Student: The target is a YCII-related domain-containing protein from Streptomyces, and the binder is an antibody Fv.

Target sequence: MLHLLFLHYVGSEQDASPFVEGHVAYLEQHHRDGTFLVSGQTVPAAIGGAIIAHGVDRGTIEQITEQDPFVAHGVAKYTITTITPGRVHASLADVLSV

Starting VH and VL: VH: QVQLVQSGSELKKPGASVRISCKASGYTFTDYDMNWVRQAPGQGLEWMGWIDAYTGETTYAQAFTGRFVFSLDTSVNTAYLQINSLEAGDTAVYYCARLPLFFFLPEDYWGQGTLVTVSS VL: QSALTQPPSASGSPGQSVTISCTGTSSDVGSGVLISWYQQHPGSAPKLIIYENRKRPSGVPDRFSGSKSGNTASLTVSGLQAEDEADYYCSSVGLDRTAVFGGGTKLTVL

Where is the site?

Tutor: It spans the target's largely helical stretch from E13 to E28, strand residues including Y9 and S39 to Q41, and V43 to A45. Numbering is sequential along each chain; binder residues carry VH or VL, and unprefixed residues are the target's. Every structure and binding effect here is computed, not measured.

Student: What's the predicted binding outcome of VH T30N with VL S31N?

Tutor: No meaningful shift. VH N30 gives up a faint touch on V43, while VL N31 settles against P18, which the serine only brushed. These small contacts appear to matter little or cancel out. The starting sequence remains the working design.

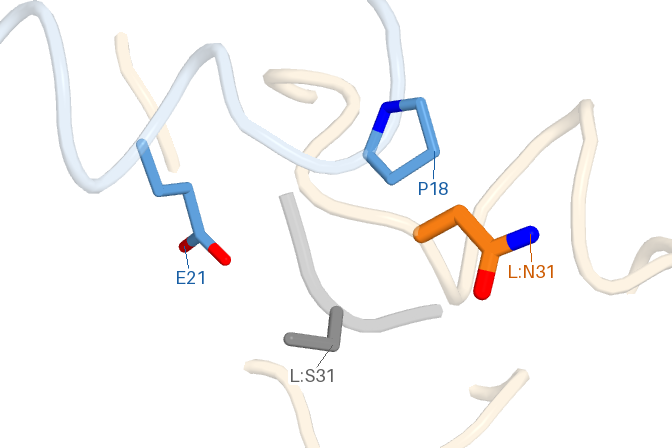
VL S31N near P18 and E21, with the old side chain gray, the new one orange and target residues blue, as in all close-ups. Dashes in these pictures mark polar contacts in a single prediction; the text follows the consensus of the predictions, so the two can differ.

Student: Is complex formation predicted to be favoured or disfavoured by VH D52V, L101R and F103E?

Tutor: Strongly disfavoured, with no reliable placement on the target. VH D52 only grazed P44 and A45, and VH L101 grazed Q41, but VH F103 rested against H23. Charging two hydrophobic CDR-H3 positions may make them costly to bury, though no mutation is isolated.

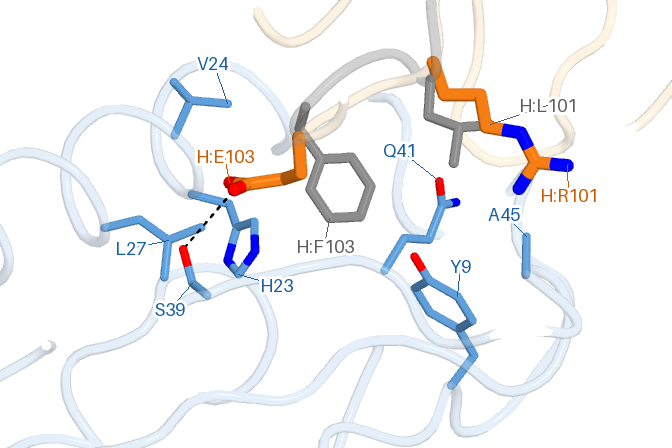
VH F103E and L101R, with target residues including H23, L27 and Q41.

Student: Assess whether VH D31G, VH Y54R and VL N53L damage predicted binding.

Tutor: They do, severely, and the complex becomes uncertain. VH D31 lay against V43, VH Y54 covered V43 and P44, and VL N53 hydrogen-bonded to E21. Glycine has no side chain, arginine is a poorer match for a nonpolar patch, and leucine cannot make that bond. Any could contribute.

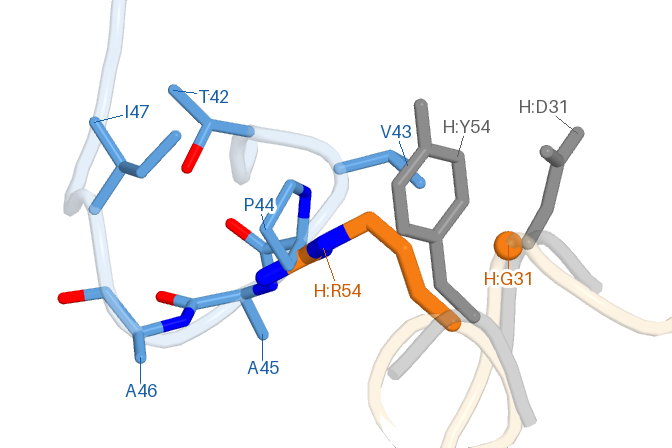
VH Y54R and D31G near V43 and P44, with the variant laid onto the earlier design's pose.

Student: Is predicted binding preserved, improved or reduced following VL N53F alone?

Tutor: Greatly reduced, and no dependable pose emerges. Asparagine's amide can donate a hydrogen bond to E21, whereas phenylalanine offers that carboxylate only a bulky nonpolar ring. This CDR-L2 position probably needs a compact polar group.

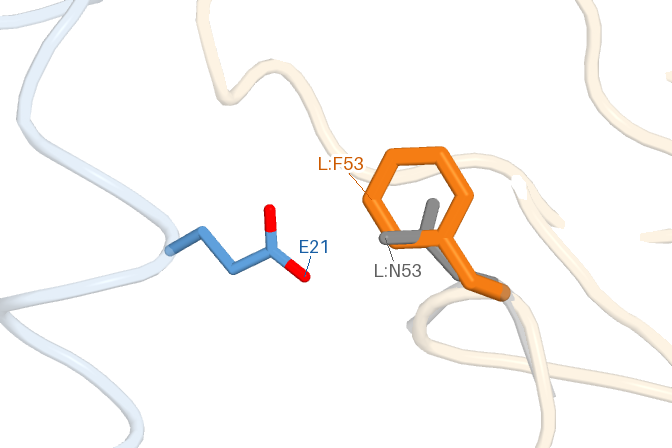
VL N53F beside E21.

Student: What outcome is expected from VL S31Y and G32D?

Tutor: A large reduction, without a convincing complex. VL S31 only skimmed P18 and E21, but the backbone of VL G32 hydrogen-bonded to E21. Aspartate could repel that glutamate, and tyrosine could crowd CDR-L1. The starting sequence is still the working design.

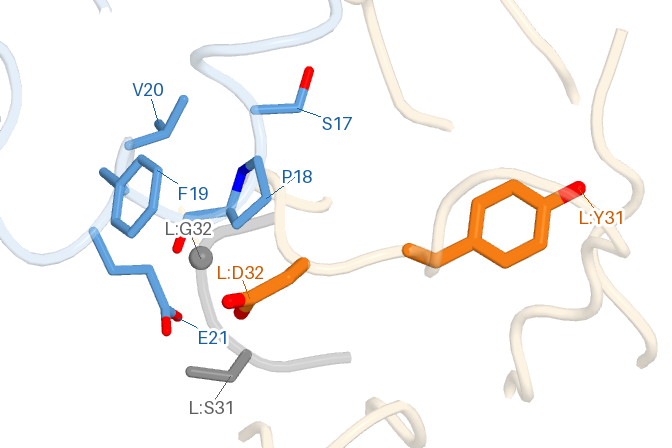
VL G32D and S31Y by target residues S17 to E21.

Student: Do VH D52E, VL V33I and VL L95V favour or disfavour the modelled complex?

Tutor: They favour it. VH E52, longer than aspartate, reaches P44 and hydrogen-bonds to the backbone of A45. VL I33 turns a glancing touch on S17 into packing. VL V95 keeps Y9, E13 and A16, and trades V20 for S17, including a backbone hydrogen bond. VH F102 also gains F70. The credit is shared, and this candidate becomes the working design.

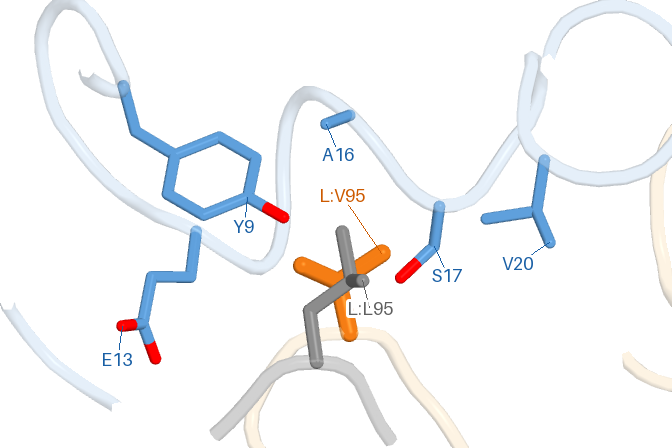
VL L95V with Y9, E13, A16, S17 and V20.

Student: Does VH F103W damage binding in the predictions?

Tutor: It doesn't; binding improves greatly. In the working design, the phenylalanine lies against G40 and Q41. Tryptophan keeps those, extends to L27, S39 and G49, and hydrogen-bonds to Y9, although VL K68 loses its salt bridge with E21. The larger ring likely fills space over the strands, where glycines leave room. VH W103 is carried forward.

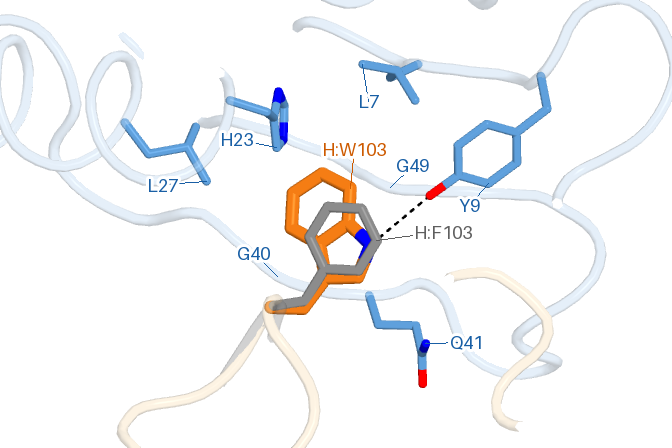
VH F103W with target residues including Y9, L27, G40, Q41 and G49.

Student: Following VL N53Y, V95E and R97G, is predicted binding preserved, improved or reduced?

Tutor: Sharply reduced, leaving the placement unresolved. Tyrosine puts another ring where VL N53 bonded to E21. Glutamate brings negative charge to where VL V95 met Y9, A16 and the acidic E13, and glycine removes the side chain that lay against A45. Each is a plausible liability.

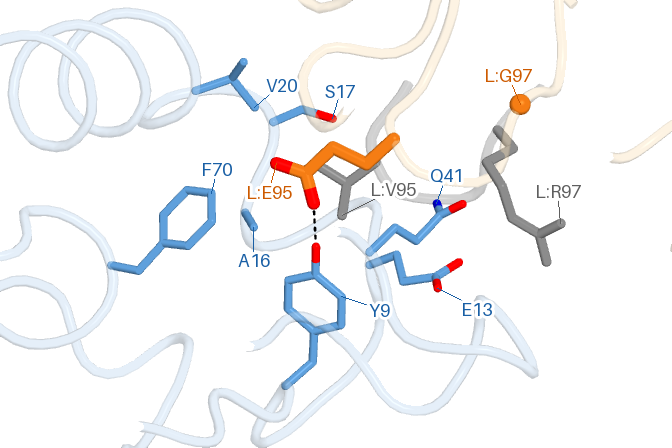
VL V95E and R97G, with target residues including Y9, E13 and A16.

Student: What's the computed outcome of VH Y54L, VL G32P and VL D96E?

Tutor: A steep reduction, with no trustworthy pose. VH Y54 covered V43 and P44, VL D96 touched E13, and VL G32 bonded backbone to backbone with E21. Proline lacks an amide hydrogen and constrains the loop, which could disrupt that arrangement, but the other mutations may also count.

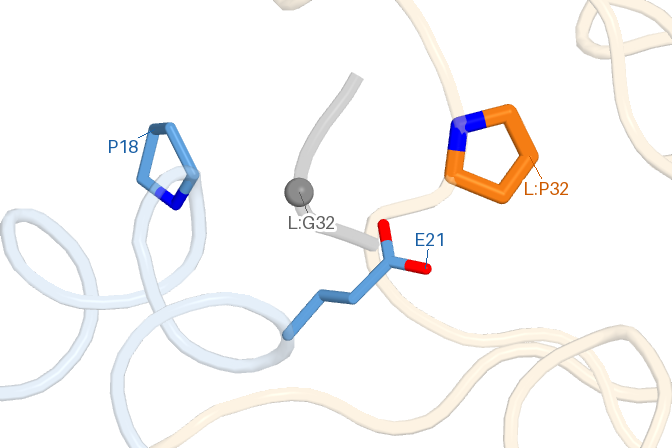
VL G32P near P18 and E21, with the variant superimposed on the earlier design's pose.

Student: Is the predicted complex favoured or disfavoured by VH W103S, VL I35V and VL R54S?

Tutor: Heavily disfavoured, and its arrangement is unclear. Serine can replace neither the broad packing of VH W103 nor the salt bridge from VL R54 to E21. VL I35 had no lasting target contact, so the serines are the likelier causes.

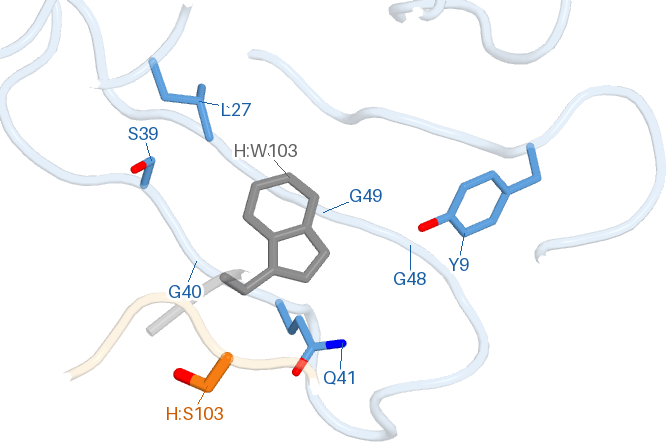
VH W103S with target residues including Y9, L27 and S39 to Q41.

Student: Assess whether VH F102L, VL V95I and VL R97V harm expected binding.

Tutor: They do; binding suffers badly, and no pose is credible. VH F102 sat among V20, H23, V24 and F70, which leucine may fill less well. The VL mutations alter side chains that met Y9, E13, A16 and A45. Staying hydrophobic may not be enough if the shape changes.

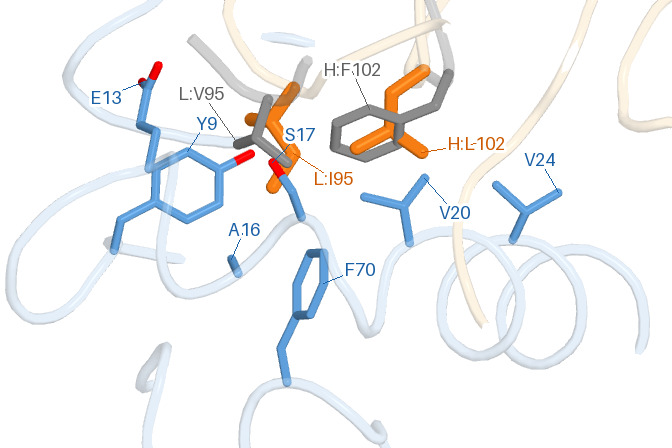
VL V95I and VH F102L, with target residues including Y9, A16, V20, V24 and F70.

Student: Do VH E52D, Y54F and F102Y preserve, improve or reduce predicted binding?

Tutor: They reduce it greatly. VH D52 loses the bond to A45 and hardly reaches P44. VH F54 still covers V43 and P44, while VH Y102 keeps its neighbours and adds a hydrogen bond to Y9. The shortened acid or a hydroxyl in nonpolar surroundings may be responsible, but the contacts don't fully explain so large a fall.

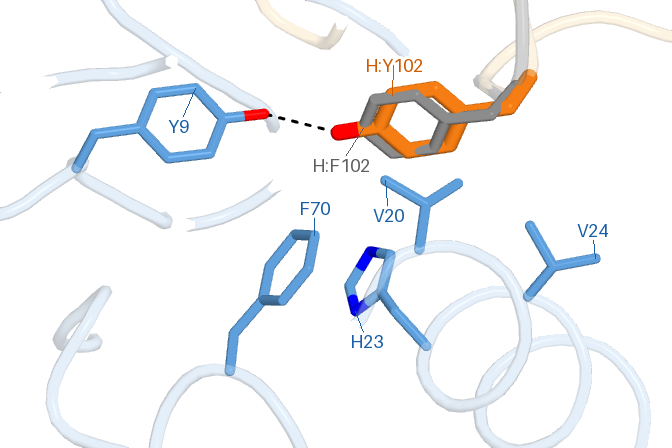
VH F102Y with Y9, V20, H23, V24 and F70.

Student: What's the predicted outcome of VL N53H and D96V?

Tutor: A large reduction. VL H53 loses the hydrogen bond to E21, and VL V96 meets S17 instead of E13. VL V95 shifts from E13 to V20, and salt bridges form from VL K68 to E21 and VL R97 to E13. Those gains evidently don't compensate. The result fits a need for asparagine at VL 53, though VL D96V may contribute.

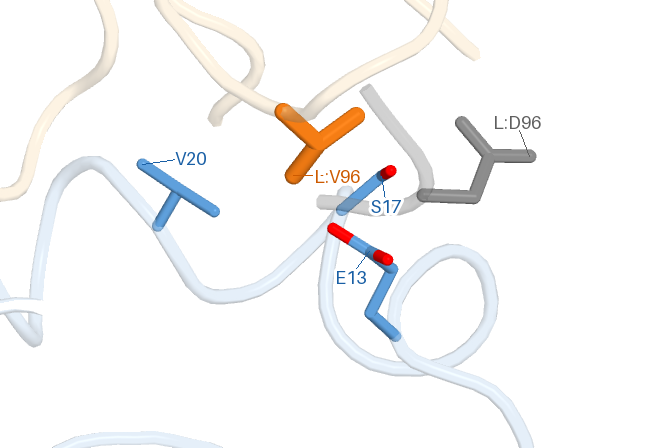
VL D96V near E13, S17 and V20, with the old binder laid onto the new pose.

Student: Do the predictions have VH E52Q, VH Y54I and VL G32T favouring or disfavouring the complex?

Tutor: Strongly disfavouring it, with no well-defined pose. Glutamine removes the charge from the side chain bonded to A45, isoleucine replaces the ring over V43 and P44, and threonine adds a branch where VL G32 closely approached E21. Their effects can't be separated.

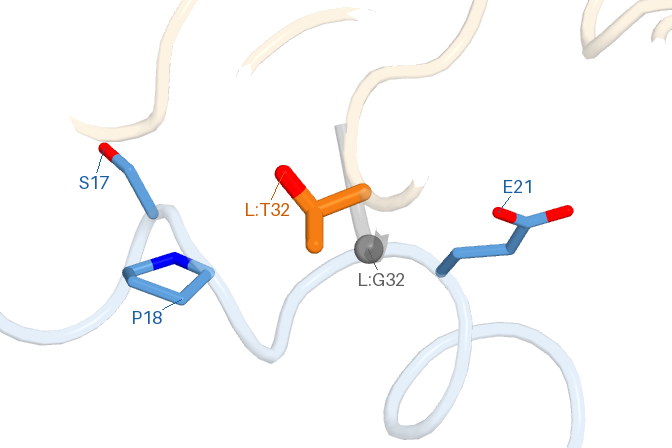
VL G32T near S17, P18 and E21.

Student: Assess whether VH L101F and D108T damage modelled binding.

Tutor: They don't; binding improves. VH F101 lies against Q41, which leucine scarcely reached, perhaps because a flat ring suits the glutamine's amide. VH 108 has no persistent target contact before or after, so any effect there is probably indirect. Both mutations join the working design.

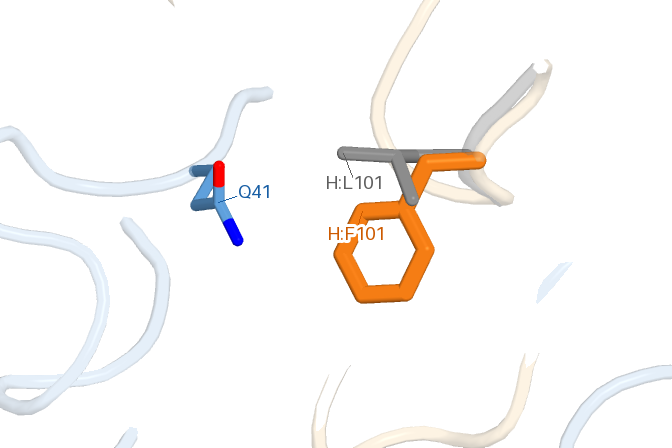
VH L101F beside Q41.

Student: Is predicted binding preserved, improved or reduced following VH L105G, VL I35V and VL G94A?

Tutor: Improved. VH 105 and VL 35 make no steady target contact either way, and VL A94 only brushes Q14, where glycine brushed Q14 and S17. VH W103 gains L7 but loses its hydrogen bond to Y9, so that bond seems dispensable. The loops may settle differently; the contacts give no clear explanation. All are carried forward.

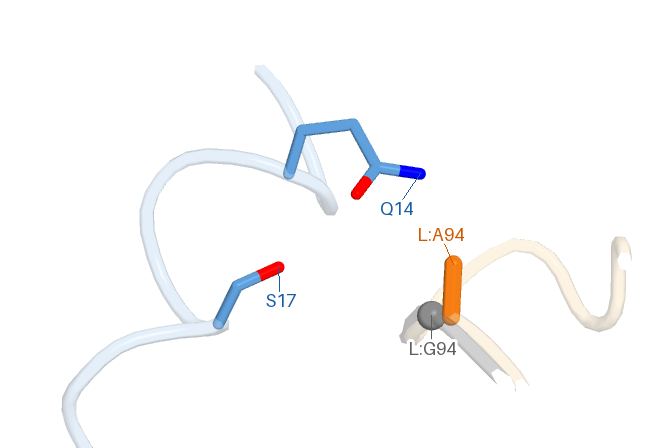
VL G94A near Q14 and S17.

Student: What binding outcome is computed for VH E52Y?

Tutor: A reduction. Tyrosine touches V43 but gives up P44 and the bond to the backbone of A45. VH Y54 and T55 also lose P44, and VL V95 loses A16. The ring probably displaces CDR-H2 from the target's loop, so glutamate stays.

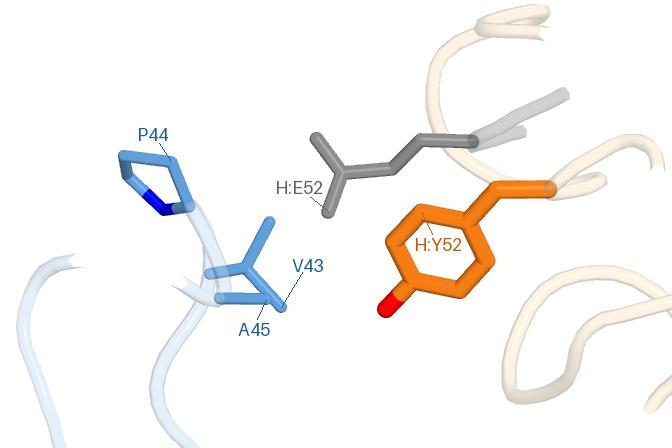
VH E52Y with V43, P44 and A45.

Student: Does VL G32V favour or disfavour the predicted complex?

Tutor: It disfavours it. VL G32 makes backbone hydrogen bonds with V20 and E21, whereas valine holds no stable contact. Glycine probably permits a closeness or loop shape that side chains obstruct, consistent with the candidates carrying aspartate, proline or threonine here.

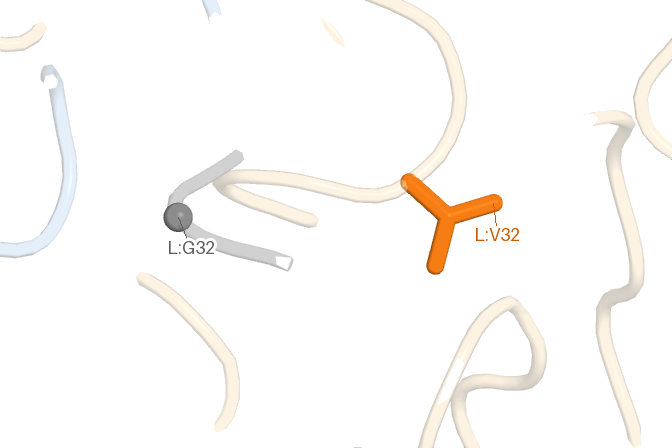
VL G32V, with the old binder laid onto the new pose and no target residue close enough to draw.

Student: Which design is best overall?

Tutor: The working design, with VH D52E, L101F, F103W, L105G and D108T, and VL V33I, I35V, G94A and L95V. Its modelled interface is confident, and its predicted binding is far better than at the start.

Final VH and VL: VH: QVQLVQSGSELKKPGASVRISCKASGYTFTDYDMNWVRQAPGQGLEWMGWIEAYTGETTYAQAFTGRFVFSLDTSVNTAYLQINSLEAGDTAVYYCARLPFFWFGPETYWGQGTLVTVSS VL: QSALTQPPSASGSPGQSVTISCTGTSSDVGSGILVSWYQQHPGSAPKLIIYENRKRPSGVPDRFSGSKSGNTASLTVSGLQAEDEADYYCSSVAVDRTAVFGGGTKLTVL

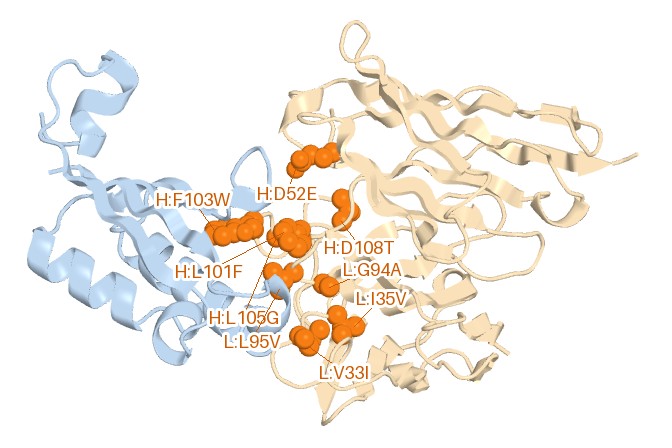
The whole final complex, with the target pale blue, the binder pale orange and side chains that differ from the start as orange spheres.

Student: What does this target want from a binder?

Tutor: The predictions favour an aromatic CDR-H3. Tryptophan at VH 103, covering L7, L27, S39 to Q41 and G49, has the clearest support. Beside it, VH F102 sits among V20, H23, V24 and F70, and VH F101 and F104 meet Q41. In CDR-H2, they favour glutamate at VH 52 to reach the backbone of A45, with VH Y54 over V43 and P44.

Around E21, they favour glycine at VL 32 and asparagine at VL 53, while VL R54 and K55 supply positive partners for E21 and E28. Compact hydrophobic side chains, VL I33 and V95, suit the helix near S17.

They argue against side chains at VL 32, rings at VL 53 and tyrosine at VH 52. Less certainly, because those mutations come in groups, they discourage shrinking or charging the CDR-H3 aromatics and adding acids beside E13 or E21.